# Nanobody variants against an archaeal PUA domain

The target was the PUA domain of tRNA-guanine(15) transglycosylase from Methanococcus vannielii.

Target sequence: KYRVIVDKSVEEFARAGKSVYSKFVINCDKELRPFEEVLVVNENDDLLAYGTNLLNSQELMEFDYGVAVNIRGGLK

Starting nanobody, numbered sequentially along the chain: EVQLVESGGGLVQPGRSLTLSCAASGFTFSLNAMGWYRQAPGKQRELVAAIFQGNTNYADSVKGRFTISRDNAKNSIYLQMNSLRPEDTALYYCAAVDIRTGEQYWGQGTQVTVSS

The two are predicted to dock like this:
């Protein structure tokens, strides 16, 4: 499964099932494509949530606006 | 208000081709990631293909046979389906997600039936 790595500041939002914005993405796998199913993790590779990725890998690292991952489920 | 209207479905023989169209209105077209999902009877809906800003995604089962494309001037996306197989039989839905808000929109679907 492809991963999107998010900043510590949004960890609780992701676990609560809130959508993750691109500005909080700090890294991701290089082959991401639109509508790819992804795991949302923190810097320690702890699983926070899963959902649908909207942007390719370059856009995730470059965009500072908009939704990166629509979360389908968070892990408490 | 947002509308997605699919067309181009029908009954075709295995090995033949179809082109599906999805016309969009009521939103800023360039700010939406768009795609095609399908659902066969008794199965879960699955992604077929998606496109945003020229980047594409295809389900493994359709790679090399299906091509998604986008025409911003016509506010439309298309799915060219070649080498159709009976297992491609499904109701095909157009979907859009506004990248600013995460809002998701669905069309009503167009039926594709591949049968000898």
């Amino acid at each position: 499964k492809y991963r999107v790595i998010v900043d510590k500041s949004v960890e609780e939002f992701a676990r609560a099932g809130k959508s993750v914005y691109s500005k909080f993405v700090i890294n991701c796998d290089k082959e991401l494509r639109p509508f790819e199913e992804v795991l949302v993790v923190n810097e320690n590779d702890d699983l926070l949530a899963y959902g649908t990725n909207l942007l390719n890998s370059q856009e995730l690292m470059e965009f500072d606006y908009g939704v990166a991952v629509n979360i389908r489920g968070g892990l408490k | 208000e947002v509308q997605l209207v699919e067309s181009g479905g029908g009954l075709v023989q295995p090995g033949r081709s179809l082109t599906l169209s999805c016309a969009a209105s009521g939103f800023t077209f360039s700010l939406n990631a768009m795609g095609w999902y399908r659902q066969a009877p008794g199965k879960q809906r699955e992604l077929v293909a998606a496109i945003f800003q020229g980047n594409t995604n295809y389900a493994d089962s359709v790679k090399g046979r299906f091509t998604i494309s986008r025409d911003n001037a016509k506010n439309s996306i298309y799915l060219q389906m070649n080498s159709l197989r009976p297992e491609d039989t499904a109701l095909y839905y157009c979907a859009a997600v506004d990248i600013r808000t995460g809002e998701q929109y669905w069309g009503q679907g167009t039926q594709v039936t591949v049968s000898s």

Every structure and binding outcome here came from computation rather than experiment.

## 1. Mutant S30R

S30R, in the binder's CDR1, was flagged for a predicted loss of affinity. S30 had no stable contact with the target, and the arginine mutant could not be placed with confidence, so the contacts did not explain the loss. The starting design remained the parent sequence.

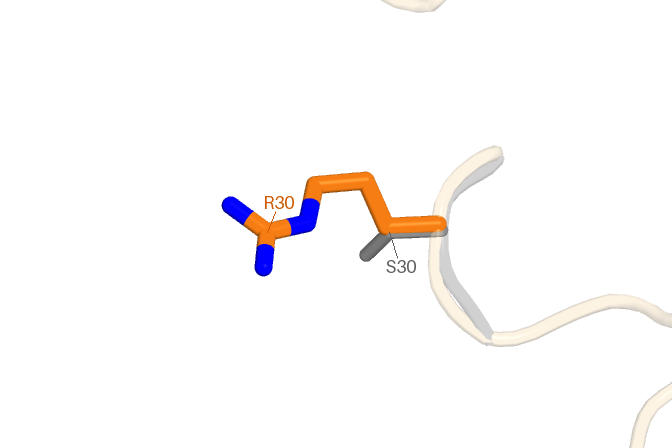
S30R laid onto the parent's pose, with the old side chain gray and the new one orange; target residues, blue in the close-ups, are too distant to be drawn here. In every panel, a dashed line is a polar contact in that particular model; the discussion ignores those that don't recur across predictions.

## 2. Mutant T101A

What T101A produced, in CDR3, was much weaker predicted binding. The threonine had only grazed target V67, and the mutant had no reliable pose. So light a contact hardly accounted for the result, though the branched side chain may have helped shape the loop. T101 was kept.

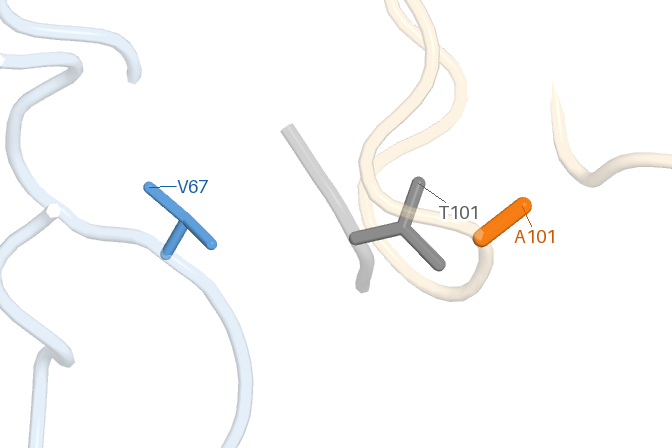
T101A laid onto the parent's pose, with target V67.

## 3. Mutant Q53L, N55R

With Q53L and N55R together in CDR2, modelled binding weakened sharply. Binder Q53 had merely brushed target E59 and F63, but binder N55 had packed against target P34 and N56 and hydrogen-bonded to N56 and E59. No convincing pose emerged for the mutant. Disruption of those bonds was a plausible cause, although the two mutations could not be judged separately. Neither was retained.

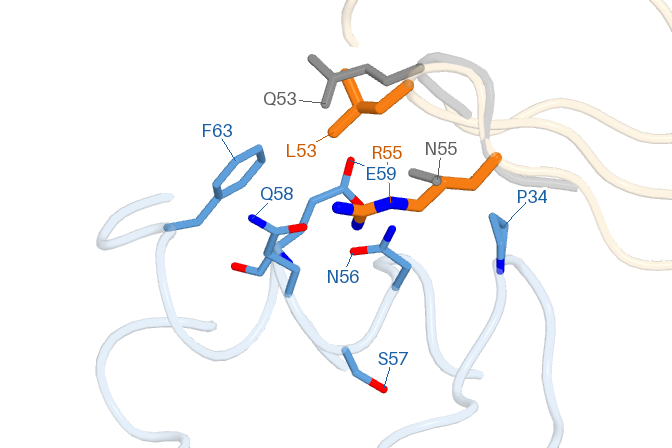
Q53L and N55R laid onto the parent's pose, with target P34, N56, S57, Q58, E59 and F63.

## 4. Mutant N55L

The computed verdict on N55L in the binder was much worse binding. Leucine is close to asparagine in size but has no amide to offer target N56 and E59, and the mutant's placement was uncertain. This suggested that the position depended on polar bonding as well as on filling the space beside target P34. N55 stayed.

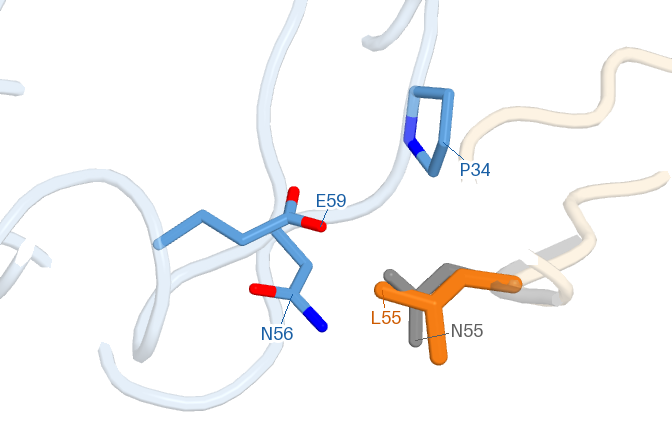
N55L laid onto the parent's pose, with target P34, N56 and E59.

## 5. Mutant A33Y, V97W

A33Y in CDR1 and V97W in CDR3 were flagged for a large predicted loss of affinity. Both original residues had rested against target F35, with V97 also meeting target L54. The mutant gave no trustworthy pose. Two large rings probably crowded a site where binder Y37, L47 and A50 already surrounded F35, but neither could be blamed alone. Both were dropped.

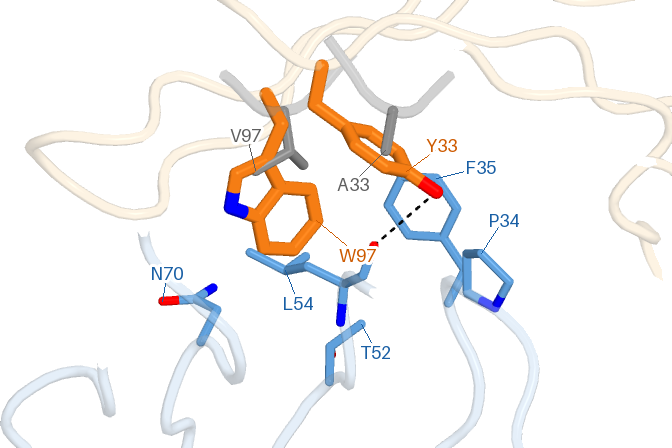
A33Y and V97W, with target P34, F35, T52, L54 and N70.

## 6. Mutant R100L

R100L, in CDR3, produced tighter predicted binding. The arginine had made only glancing contact with target Y21, G66 and V67, whereas the leucine packed against target Y65. A nonpolar side chain presumably suited that aromatic surface better than a charged one with no firm partner. This mutant became the parent sequence.

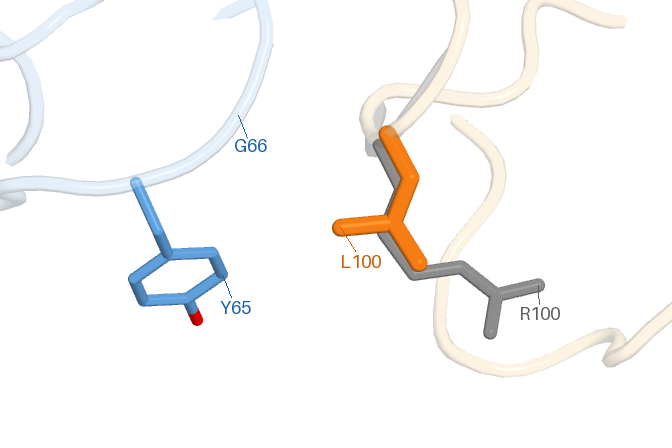
R100L, with target Y65 and G66.

## 7. Mutant A33Y, N55V

With A33Y in CDR1 and N55V in CDR2, predicted binding fell far below that of the new parent sequence. The mutant's pose was unresolved. Tyrosine may have been too large for alanine's place against target F35, while valine could not reproduce the asparagine's hydrogen bonds to target N56 and E59. Either or both could have done the damage, and neither was carried forward.

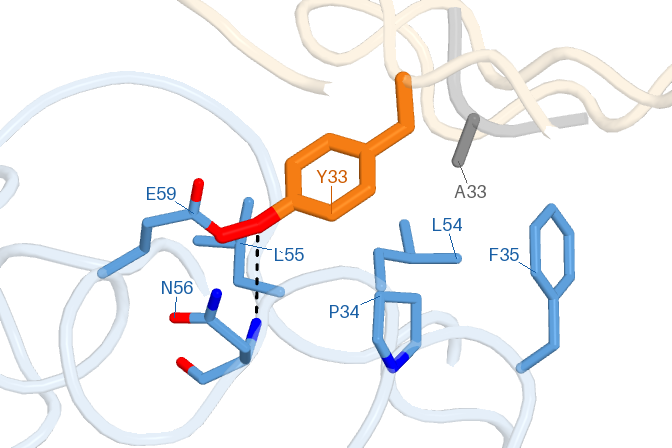
A33Y, with target P34, F35, L54, L55, N56 and E59.

## 8. Mutant F52S

The verdict on F52S, in the binder's CDR2, was weaker computed binding. The phenylalanine had lain against target P34, L55 and E59, and the serine mutant could not be positioned reliably. A small hydroxyl side chain probably left much of that surface uncovered. F52 was retained.

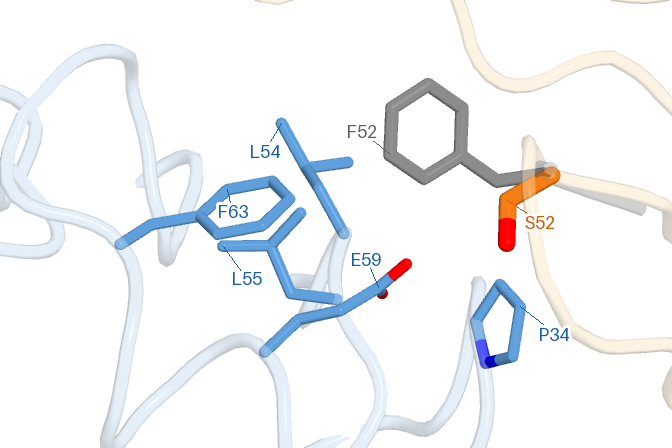
F52S, with target P34, L54, L55, E59 and F63.

## 9. Mutant F52W

F52W was flagged for a steep drop in predicted affinity. Tryptophan preserved aromatic character at this CDR2 position, yet no dependable pose was found. Taken with the serine result, this suggested that the space among target P34, L55 and E59 fitted a phenyl ring and tolerated extra bulk even less than missing bulk. The parent sequence stood.

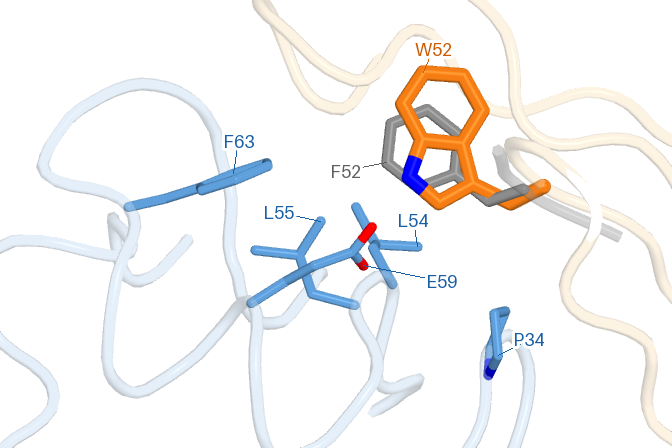
F52W, with target P34, L54, L55, E59 and F63.

## 10. Mutant T56R

What T56R produced, also in CDR2, was far weaker modelled binding. Binder T56 had only skimmed target R33 and P34, and the mutant's orientation was uncertain, leaving no clear explanation in the contacts. The threonine did sit between binder N55 and N57, so replacing it may have disturbed their hydrogen bonds. The mutation was discarded.

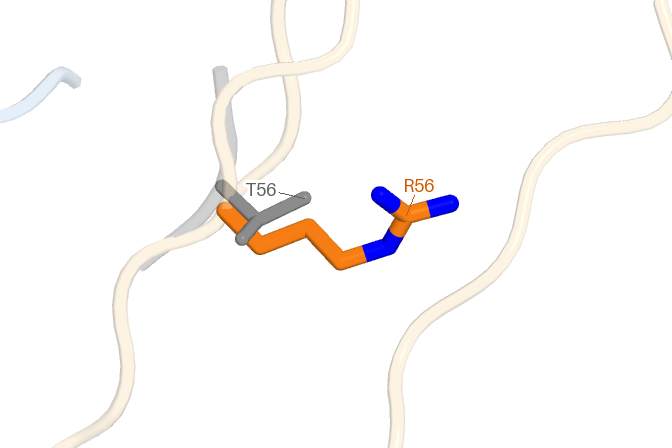
T56R, with no target residue near enough to be drawn.

## 11. Mutant Q53M

With Q53M in CDR2, predicted binding weakened greatly. The glutamine had touched target E59 and F63 only lightly, and the mutant yielded no credible pose. Losing a polar group beside the glutamate may have mattered, but the contacts alone did not explain so large a change. The parent sequence was unchanged.

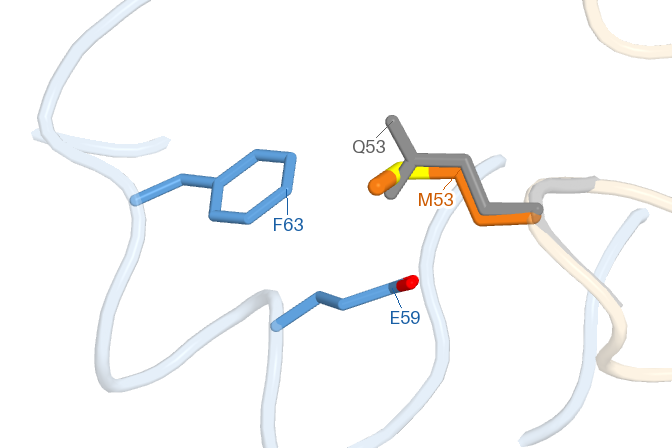
Q53M, with target E59 and F63.

## 12. Mutant N55Y

For N55Y in the binder, the computed verdict was much worse binding. No well-defined pose replaced the asparagine's arrangement against target P34, N56 and E59. Tyrosine can form hydrogen bonds, but its hydroxyl lies at the far end of a bulky ring, so this CDR2 position apparently needed short reach as well as polarity. N55 was kept.

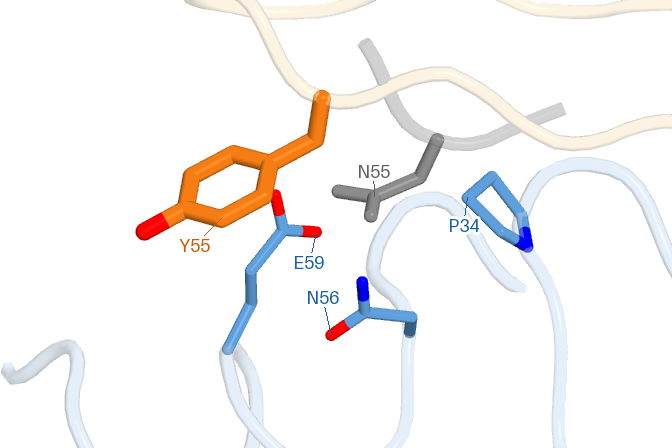
N55Y, with target P34, N56 and E59.

## 13. Mutant F52H, N55D

The CDR2 pair F52H and N55D was flagged for a predicted loss of affinity. Binder H52 still packed against target P34 and now hydrogen-bonded to E59, but it gave up the phenylalanine's contact with target L55. Binder D55 preserved the packing against target P34 and N56 and the hydrogen bond to N56. However, it lost the bond to target E59 and placed a negative charge beside that glutamate.

Repulsion and reduced packing plausibly outweighed the histidine's new bond, though the share of each mutation was unknown. Neither was adopted.

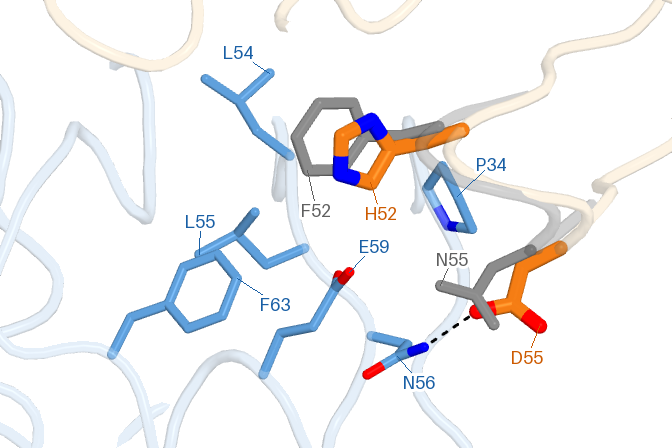
F52H and N55D, with target P34, L54, L55, N56, E59 and F63.

## 14. Mutant M34L

M34L, in CDR1, produced much weaker predicted binding. Binder M34 had scarcely reached target F35, and the mutant could not be placed securely. This side chain usually points into a nanobody's core, so altered support for the loop seemed a likelier cause than any direct contact. The methionine stayed.

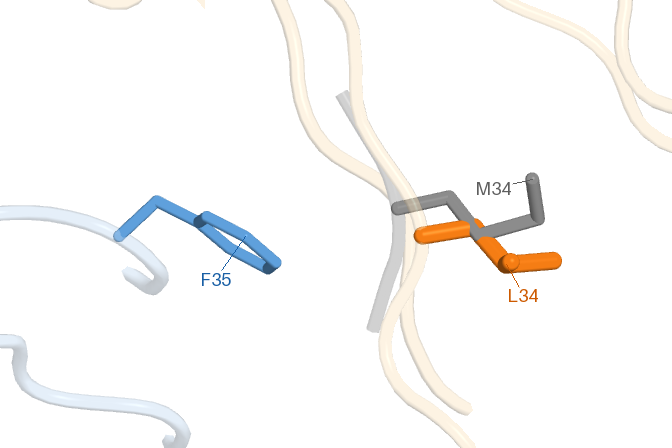
M34L, with target F35.

## 15. Mutant A33V

With A33V in CDR1, modelled binding improved. The valine kept alanine's contact with target F35 and also reached target L54. Its extra methyl groups appeared to fill spare room on this hydrophobic patch, where tyrosine, tested only alongside other mutations, may have been too much. V33 joined L100 in the parent sequence.

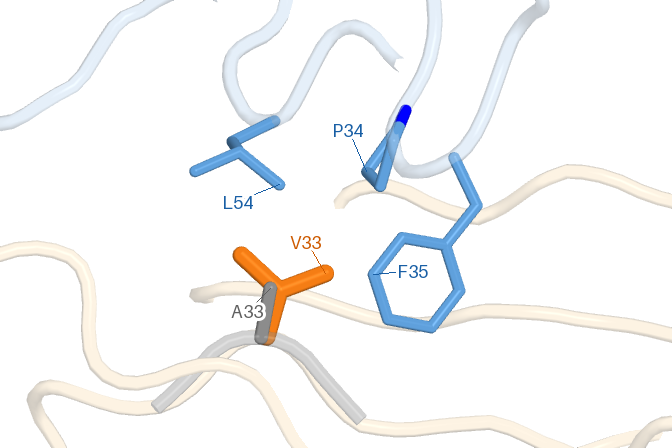
A33V, with target P34, F35 and L54.

## 16. Mutant N57S

The verdict on N57S, in the binder's CDR2, was far poorer predicted binding. N57 had packed against target R33 and P34 and hydrogen-bonded to target E36 and the backbone of P34. The mutant had no reliable pose. Serine, though polar, was probably too short to bridge the same partners, and it was not taken forward.

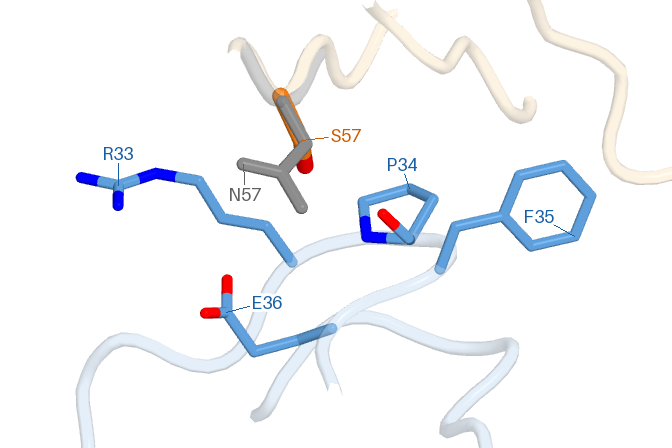
N57S laid onto the parent's pose, with target R33, P34, F35 and E36.

## 17. Mutant G102D

G102D, in CDR3, was flagged for a large loss of computed affinity. The glycine had hydrogen-bonded through its backbone to target N70, and the mutant's placement was doubtful. Aspartate has the same backbone groups, so the likely trouble was a charged side chain in a tight spot, or a loop conformation that favored glycine. G102 remained.

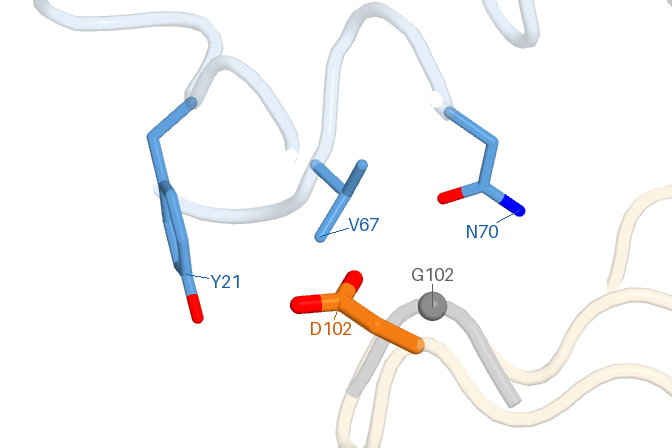
G102D laid onto the parent's pose, with target Y21, V67 and N70.

## 18. Mutant Q53N, L100M

What Q53N in CDR2 and L100M in CDR3 produced together was tighter predicted binding. Where the glutamine had only brushed target E59 and F63, the shorter asparagine formed a hydrogen bond to E59. Methionine packed against target Y65, as leucine had. The new bond was the more visible change, but neither mutation was tested alone, so the gain belonged to the pair. Both entered the parent sequence.

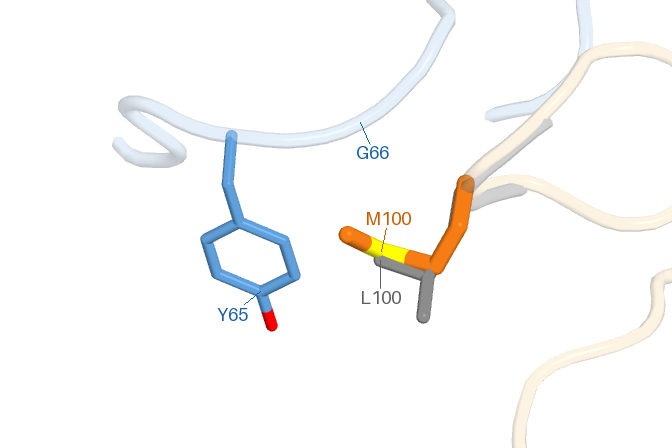
L100M, with target Y65 and G66.

## 19. Mutant N57Q

With N57Q in CDR2, predicted binding weakened severely. The asparagine had lain against target R33 and bonded to target E36 and the P34 backbone, whereas the mutant gave no convincing pose. Glutamine carries the same amide one carbon farther out. Since the shorter serine had also fared badly, the site seemed to require asparagine's particular reach, and N57 was retained.

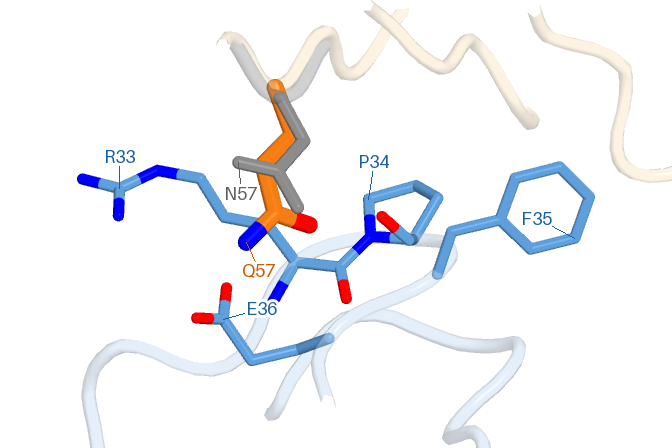
N57Q laid onto the parent's pose, with target R33, P34, F35 and E36.

## The final design

The best design was mutant 18, which differed from the start by A33V, Q53N and R100M. Its predicted binding was far better than the starting nanobody's, and its interface was modelled with moderate confidence.

Final sequence: EVQLVESGGGLVQPGRSLTLSCAASGFTFSLNVMGWYRQAPGKQRELVAAIFNGNTNYADSVKGRFTISRDNAKNSIYLQMNSLRPEDTALYYCAAVDIMTGEQYWGQGTQVTVSS

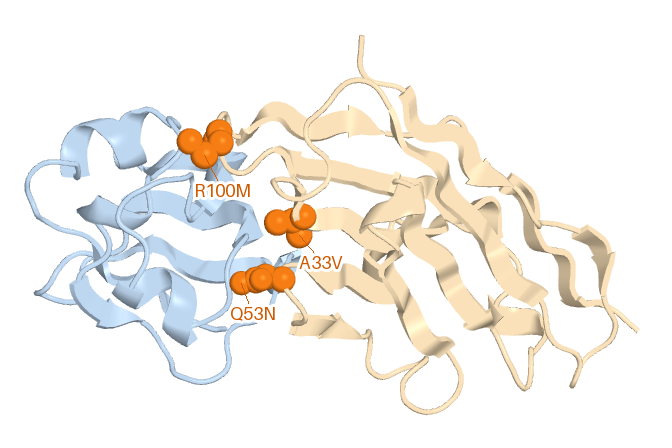
The whole final complex, with the target pale blue, the binder pale orange and the side chains that differ from the start as orange spheres.

## What this target wants from a binder

The predictions favored a closely fitted hydrophobic cluster around target F35, built from binder V33, A50 and V97 and the framework residues Y37 and L47. A modest enlargement to valine at binder position 33 helped and extended the packing to target L54, while the double mutants that put large aromatics into this cluster fared badly.

In CDR2, they favored phenylalanine at position 52, against target P34, L55 and E59, and short, neutral amides nearby. Binder N55 bonded to target N56 and E59, and binder N57 to target E36 and the P34 backbone. Binder N53 also bonded to target E59, though its benefit was seen only together with M100.

In CDR3, they favored a nonpolar side chain, leucine or methionine, at position 100 against target Y65. The loop also held on through its main chain, with binder I99 bonded to the backbone of target V67 and binder G102 to target N70.

The predictions argued against resizing binder F52 or N57, putting hydrophobic or bulky residues at position 55, and probably placing a negative charge beside target E59. They also favored keeping binder G102, along with S30, M34, T56 and T101. Those last four made little or no contact with the target, yet the substitution tried at each weakened predicted binding.